Interviewer: What is the target?

Designer: A phage tail assembly protein from Enterobacterales, possibly just one domain of it.

Interviewer: Here are the starting sequences.

Target: MQFTETGTLAYGVQHNGVIHRDFEIRLQTVGDEIEVVAEVGSDIVDANFTVHLLARTLLRLGSIPAEEITPELLKDNLIYEDYTALLKAGRGAKKKLMDMKNGSETTDSTASSSASSDSLKPTSDA

Minibinder, 93 residues: EKYEIILFKSKNGSYIYLEIEESDEAGEGVDVYVVSFYFSDKNGNKKLLLRNFIFIDEDEEFENEEELIAELLDEAFYYNFYRFLLFIREFLQ

Structure prediction before any mutation:
Amino acid sequence: MQFTETGTLAYGVQHNGVIHRDFEIRLQTVGDEIEVVAEVGSDIVDANFTVHLLARTLLRLGSIPAEEITPELLKDNLIYEDYTALLKAGRGAKKKLMDMKNGSETTDSTASSSASSDSLKPTSDA
Amino acid sequence: EKYEIILFKSKNGSYIYLEIEESDEAGEGVDVYVVSFYFSDKNGNKKLLLRNFIFIDEDEEFENEEELIAELLDEAFYYNFYRFLLFIREFLQ
């Protein structure tokens, strides 16, 4: 299941001499966190861990090829205001999901029947 | 102001807790909160385990302080669920 938010960075990220500002970001999953821990460790404080997560959840940043949206690109080029914009957008995607659940939960029996045949990852409701 | 919440306490006197404090360095249109997870040994020596910056739309309203704290906890645990489980596992061994 993939919920996304789109937006435009204030400053943008430079890649090969071009500044890219349009983005689309998806919800982070437990799998993203697991992979980042394997890559950089679990006790990293602060922004480095978060930037690695952002590199995984950024579906699109201008016309930059997805495989080139790396933690290093973001660390080297993402200005603080744009960093906070991406984090706010991630929260916005989560809020979209919560709004859908609340509507679905208020019609509890229909929420059961609205479970689609889409291949959803089993969420271990932790 | 700071809010401290003890999450786990072991029989030998060590514990994991978190602190929540508002940052004076606000981003444009957001309030910034810092949620920090600490380990403290039985002698009071503490180690920072992880720290999150949570950005709340400054126009977002909460009924009371408890609702704000609950939202900040939800955000911190949502994005760090796996790392938090690893810290708990290490703490319990």

What is the site like?

Designer: It spans helices and loops, mixing hydrophobic, polar and charged side chains. The structures and binding effects we discuss are all computed, and none has been tested experimentally.

Interviewer: The first variant changes E to W at position 71, in the binder's helix. The starting design, our parent, has no reliable placement on the target, so its contacts are unknown. Say whether this raises predicted binding.

Designer: It doesn't; it lowers it. The variant has no reliable placement either, so contacts can't explain the loss.

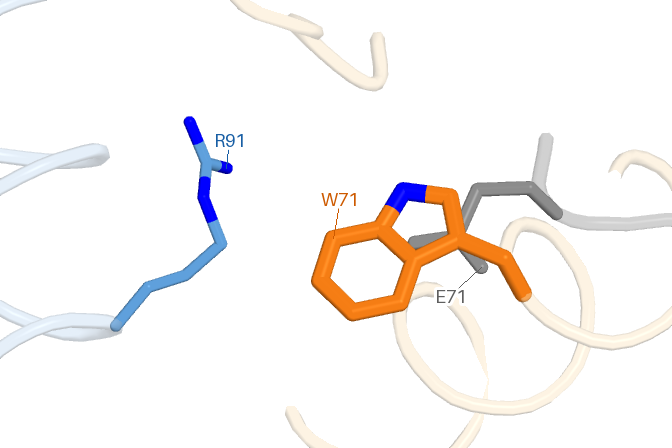
E to W at position 71 near target R91, with the old side chain gray, the new one orange and target residues blue. In every panel, a dashed line is a polar contact in that particular model; the text counts only contacts that most of the models share.

Interviewer: Take L to F at position 50, in the binder's fourth strand. Would swapping the parent for this variant improve our predicted hit?

Designer: No, it's a lateral change. F50 grazes target S42 and V45, perhaps too lightly to matter. The parent stays.

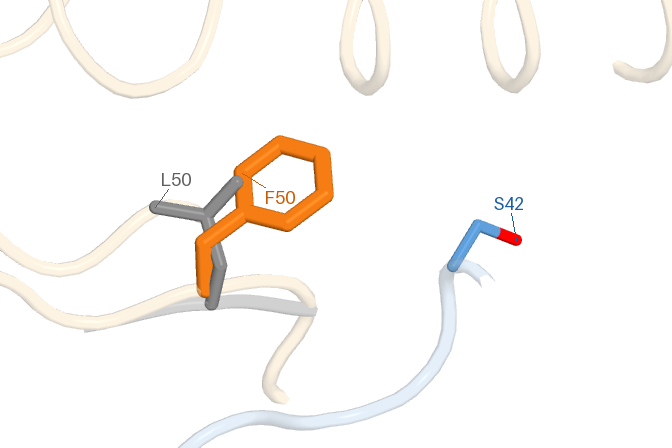
L to F at position 50 near target S42, with the old binder laid onto the new pose.

Interviewer: Is L to F at position 50, together with E to A at position 71, a predicted gain of affinity?

Designer: No, it reduces modeled affinity, and the binding mode is unresolved. Since F50 alone is neutral, losing the glutamate is the likely cause.

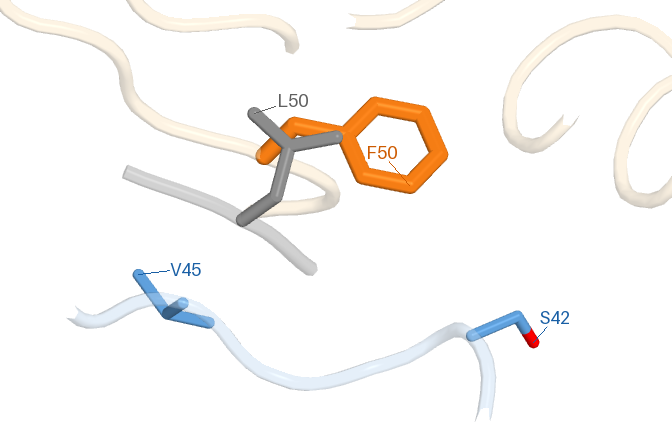
L to F at position 50, with target S42 and V45.

Interviewer: Say whether V to Y at position 30, in the binder's third strand, plus R to L at position 83, in its helix, raises predicted binding.

Designer: It doesn't; it lowers it. One change adds bulk and the other removes a charge, but without a dependable pose I can't blame either.

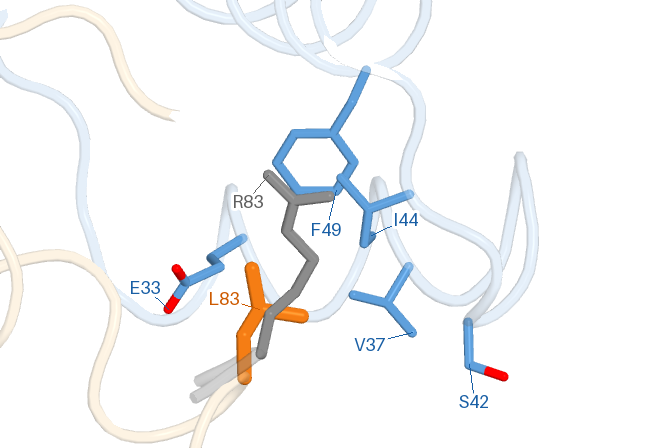
R to L at position 83, with target E33, V37, S42, I44 and F49.

Interviewer: Would E to W at position 71 with Y to W at position 79, both helical, improve our predicted hit?

Designer: No, a setback, again without a clear pose. W71 is already unfavorable alone, so this says little about W79.

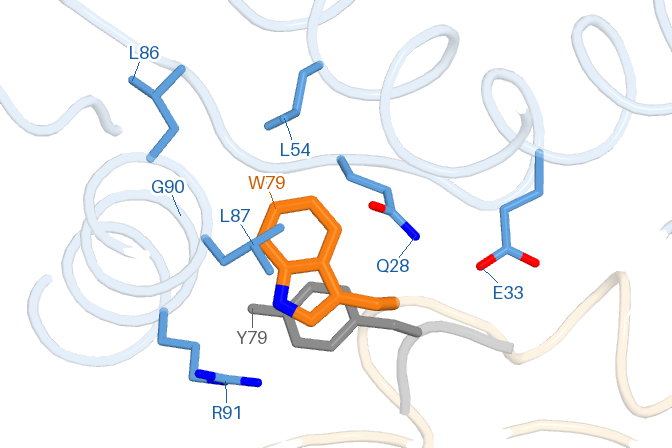
Y to W at position 79, with target residues including Q28, E33, L87 and R91.

Interviewer: Also in the helix, consider E to Y at position 75 and Y to H at position 78. Is affinity expected to rise?

Designer: No, it's expected to fall. The pair removes an acid and shrinks an aromatic ring, but there are no trustworthy contacts to interpret.

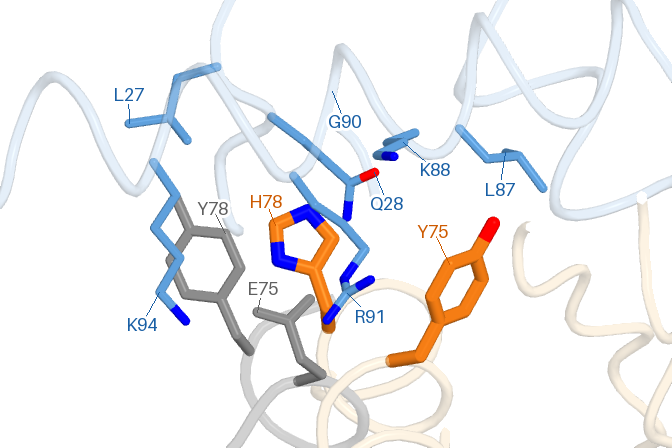
E to Y at position 75 and Y to H at position 78, with target residues including Q28, R91 and K94.

Interviewer: Say whether I to Q at position 56, in the fourth strand, plus Y to L at position 82, in the helix, raises predicted binding.

Designer: It doesn't; it lowers it. The docking remains uncertain, leaving the cause open. Our parent is still the starting design.

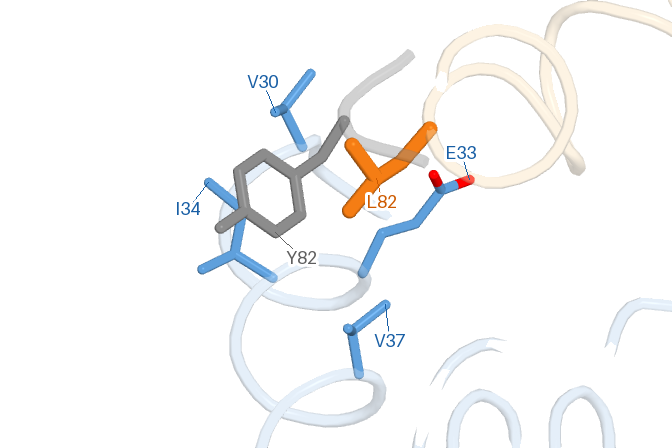
Y to L at position 82, with target V30, E33, I34 and V37.

Interviewer: Try R to E at position 51, in the fourth strand, and Y to L at position 79, in the helix. Would that improve our predicted hit?

Designer: Yes, an improvement, and the binder now has a credible pose. E51 brushes target V45, while L79's backbone hydrogen-bonds to target Q28. That bond doesn't require leucine, so the smaller side chain may simply let the helix settle. The charge reversal could matter too. Both changes enter the parent.

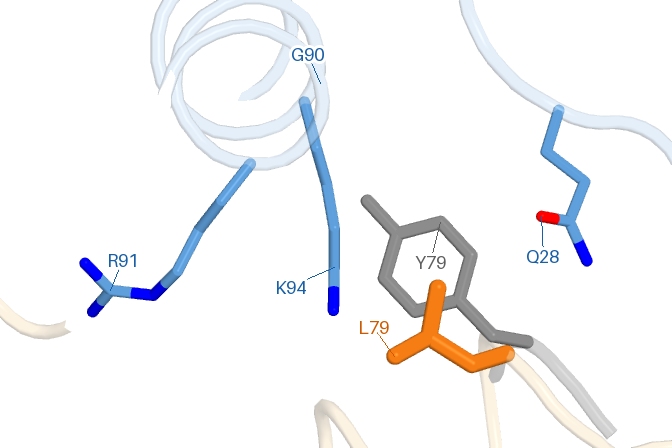
Y to L at position 79, with target Q28, G90, R91 and K94.

Interviewer: Now E to M at position 75 and F to Y at position 87, both helical. The parent's E75 lies against target R91 and forms a salt bridge with target K94; F87 just grazes target S42. Is this a predicted gain of affinity?

Designer: No, modeled affinity drops sharply and the pose becomes unreliable. Methionine can't form that salt bridge, a plausible cause, though the added hydroxyl at 87 may contribute.

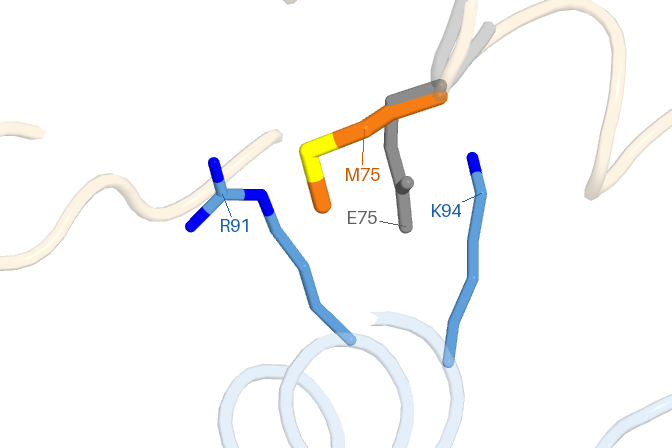
E to M at position 75 near target R91 and K94, with the variant laid onto the earlier design's pose.

Interviewer: Take E to D at loop position 60 and L to N at position 79. E60 makes salt bridges with target R91 and K95, and L79 has its backbone bond to target Q28. Say whether this raises predicted binding.

Designer: It doesn't; it lowers it greatly, leaving no secure placement. Aspartate keeps the charge but may fall short of its partners, and asparagine favors helices less than leucine does. Either could be responsible.

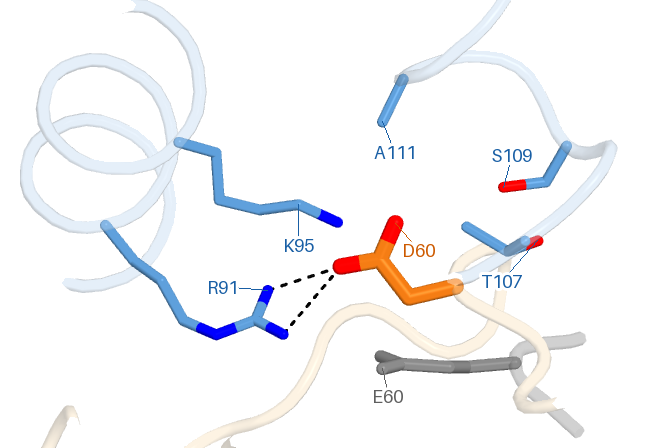
E to D at position 60, with target residues including R91 and K95.

Interviewer: Consider E to D at position 51, which brushes target V45, and F to R at helix position 81. F81 rests against target V30, and its backbone bonds to target E33. Would this improve our predicted hit?

Designer: No, a major setback, with no convincing pose. I suspect a charged arginine suits that valine poorly, but the shortened acid comes with it.

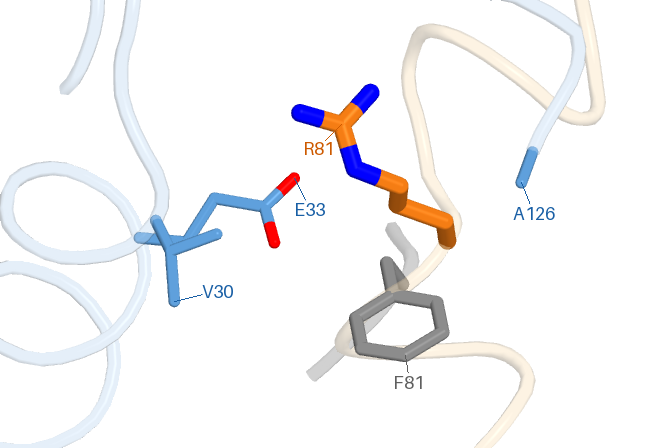
F to R at position 81, with target V30, E33 and A126.

Interviewer: In the fourth strand, take F to V at position 53 and I to Y at position 56. F53 has no consistent target contact, while I56 leans on target R91. Is affinity expected to rise?

Designer: No, it's expected to fall, and the placement turns uncertain. Tyrosine may crowd the arginine, or F53 may help support the binder's fold.

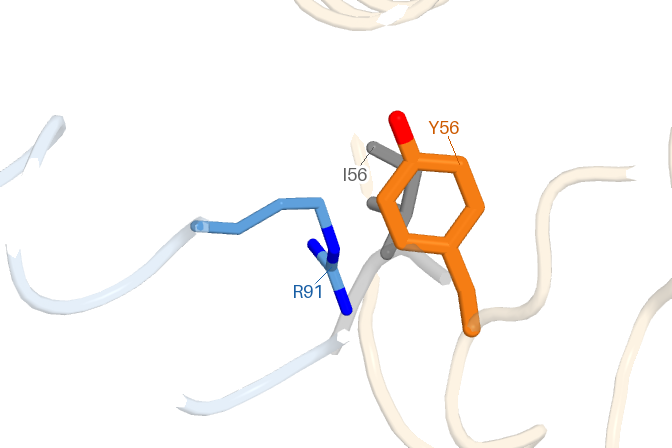
I to Y at position 56, with target R91.

Interviewer: What about R to K at position 83 alone? R83 nestles against target E33, V37, S42 and F49. It hydrogen-bonds to the backbone of target I44, and its own backbone bonds to target E33. Say whether lysine raises predicted binding.

Designer: It doesn't; it lowers it drastically, and the pose is no longer dependable. Positive charge alone apparently isn't enough. Arginine's longer reach and flat, hydrogen-bonding guanidinium group probably fit this spot in a way lysine can't.

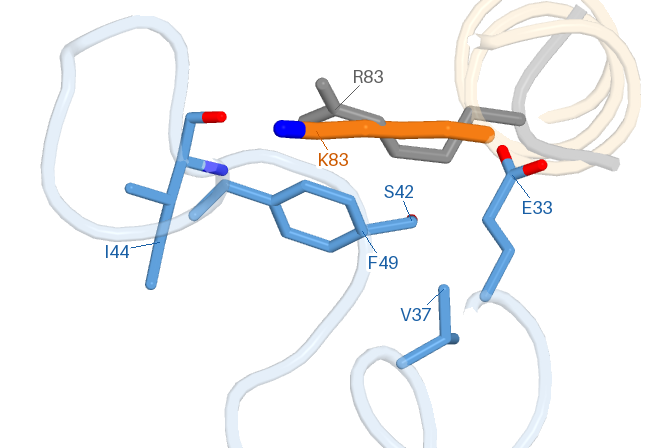
R to K at position 83 near target E33, V37, S42, I44 and F49, with the variant laid onto the earlier design's pose.

Interviewer: Take F to V at position 55, in the fourth strand, where the ring sits against target T84 and L87. Would that improve our predicted hit?

Designer: Yes, a large improvement. V55 keeps those contacts and adds target K88, while binder E25 now meets target Y80. A compact, strand-favoring hydrophobic residue probably lets the sheet sit more snugly against the target's helix. This becomes the parent.

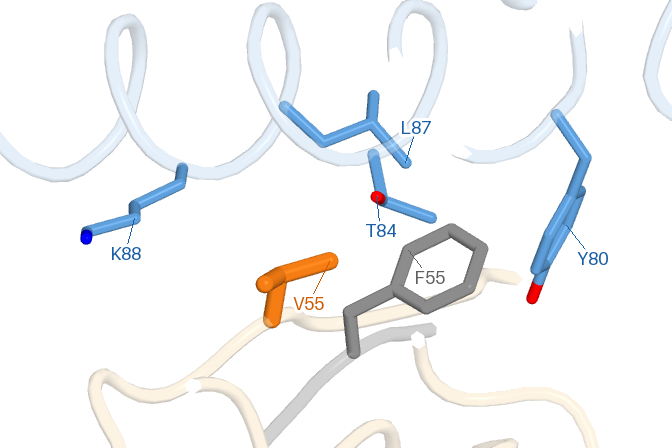
F to V at position 55, with target Y80, T84, L87 and K88.

Interviewer: Now V to Q at both positions 30 and 55. Binder V30 only skims target K88, and V55 has the contacts you just described. Is this a predicted gain of affinity?

Designer: No, modeled affinity falls steeply, with no reliable pose. A longer, polar glutamine probably fits poorly beside target L87, though losing either valine could also weaken the sheet.

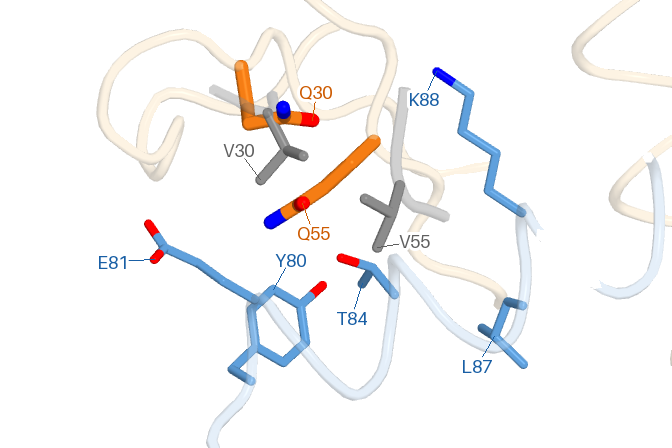
V to Q at positions 30 and 55, with target Y80, E81, T84, L87 and K88.

Interviewer: Say whether E to R at loop position 25, which lies against target Y80, raises predicted binding.

Designer: It does. R25 keeps that contact and adds a backbone hydrogen bond to the tyrosine. Arginine can lie favorably along an aromatic ring, and may suit the neighboring target E81 better than an acid would. It joins the parent.

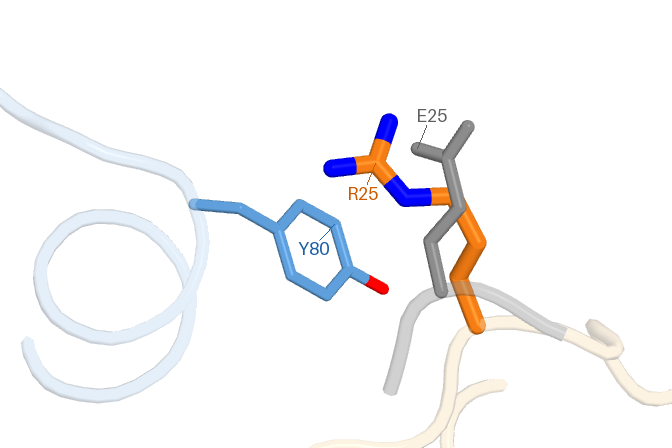
E to R at position 25, with target Y80.

Interviewer: Consider G to V at loop position 27 and E to D at helix position 67. G27 grazes target Y80, and E67 has no lasting target contact. Would this improve our predicted hit?

Designer: Yes, an improvement, so both are kept. V27 settles against target Y80, although R25 loses its backbone bond there, and D67 makes no consistent contact. The valine's added hydrophobic surface is the likelier explanation, but neither change appears alone.

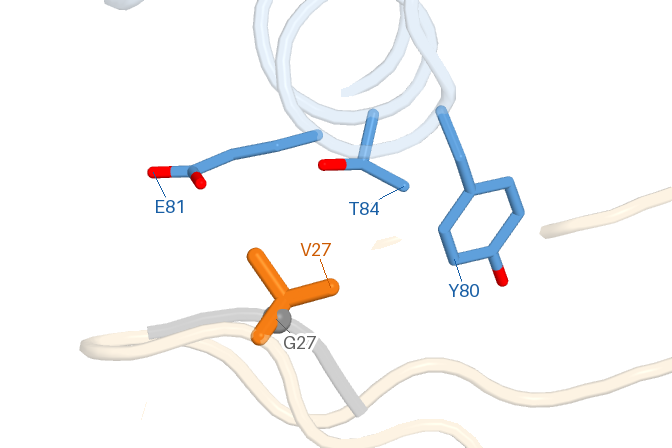
G to V at position 27, with target Y80, E81 and T84.

Interviewer: Which design is best overall?

Designer: That last variant, carrying R25, V27, E51, V55, D67 and L79. It has a confidently modeled interface and is predicted to bind far better than the start.

Its sequence: EKYEIILFKSKNGSYIYLEIEESDRAVEGVDVYVVSFYFSDKNGNKKLLLENFIVIDEDEEFENEEDLIAELLDEAFYLNFYRFLLFIREFLQ

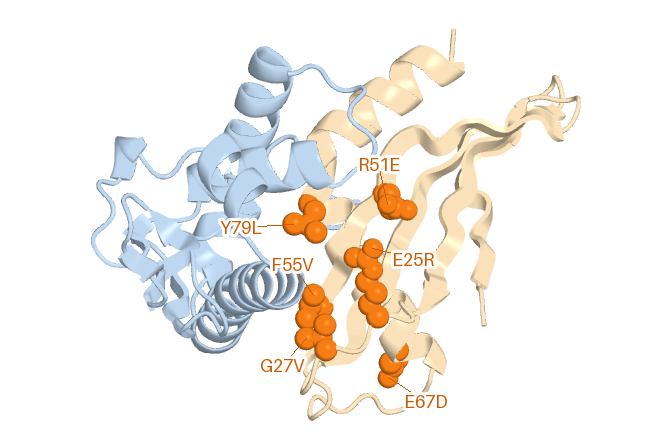
The whole final complex, with the target pale blue, the binder pale orange and side chains that differ from the start as orange spheres.

Interviewer: So what does this target want from a binder?

Designer: The predictions favor arginine at binder position 83, among target E33, V37, S42, I44 and F49. Nearby, aromatic F81 and Y82 cover target V30, I34 and V37, and Y78 meets target Q28 and K94.

They favor acids facing the target's basic stretch: E60 pairs with target R91 and K95, E71 with R91, D74 and E75 with K94, and D57 with K88.

On the sheet, they favor a compact hydrophobic residue at 55, against target T84, L87 and K88, with I56 beside target R91 and E51 bonding backbone to backbone with target V45. Binder R25, V27 and F53 gather around target Y80.

They argue against lysine at 83, the bulky phenylalanine at 55 and removing the acid at 71. Shortening the acid at 60, removing it at 75, or putting polar or charged residues at 55, 79 or 81 also looks risky, though that evidence comes only from paired changes.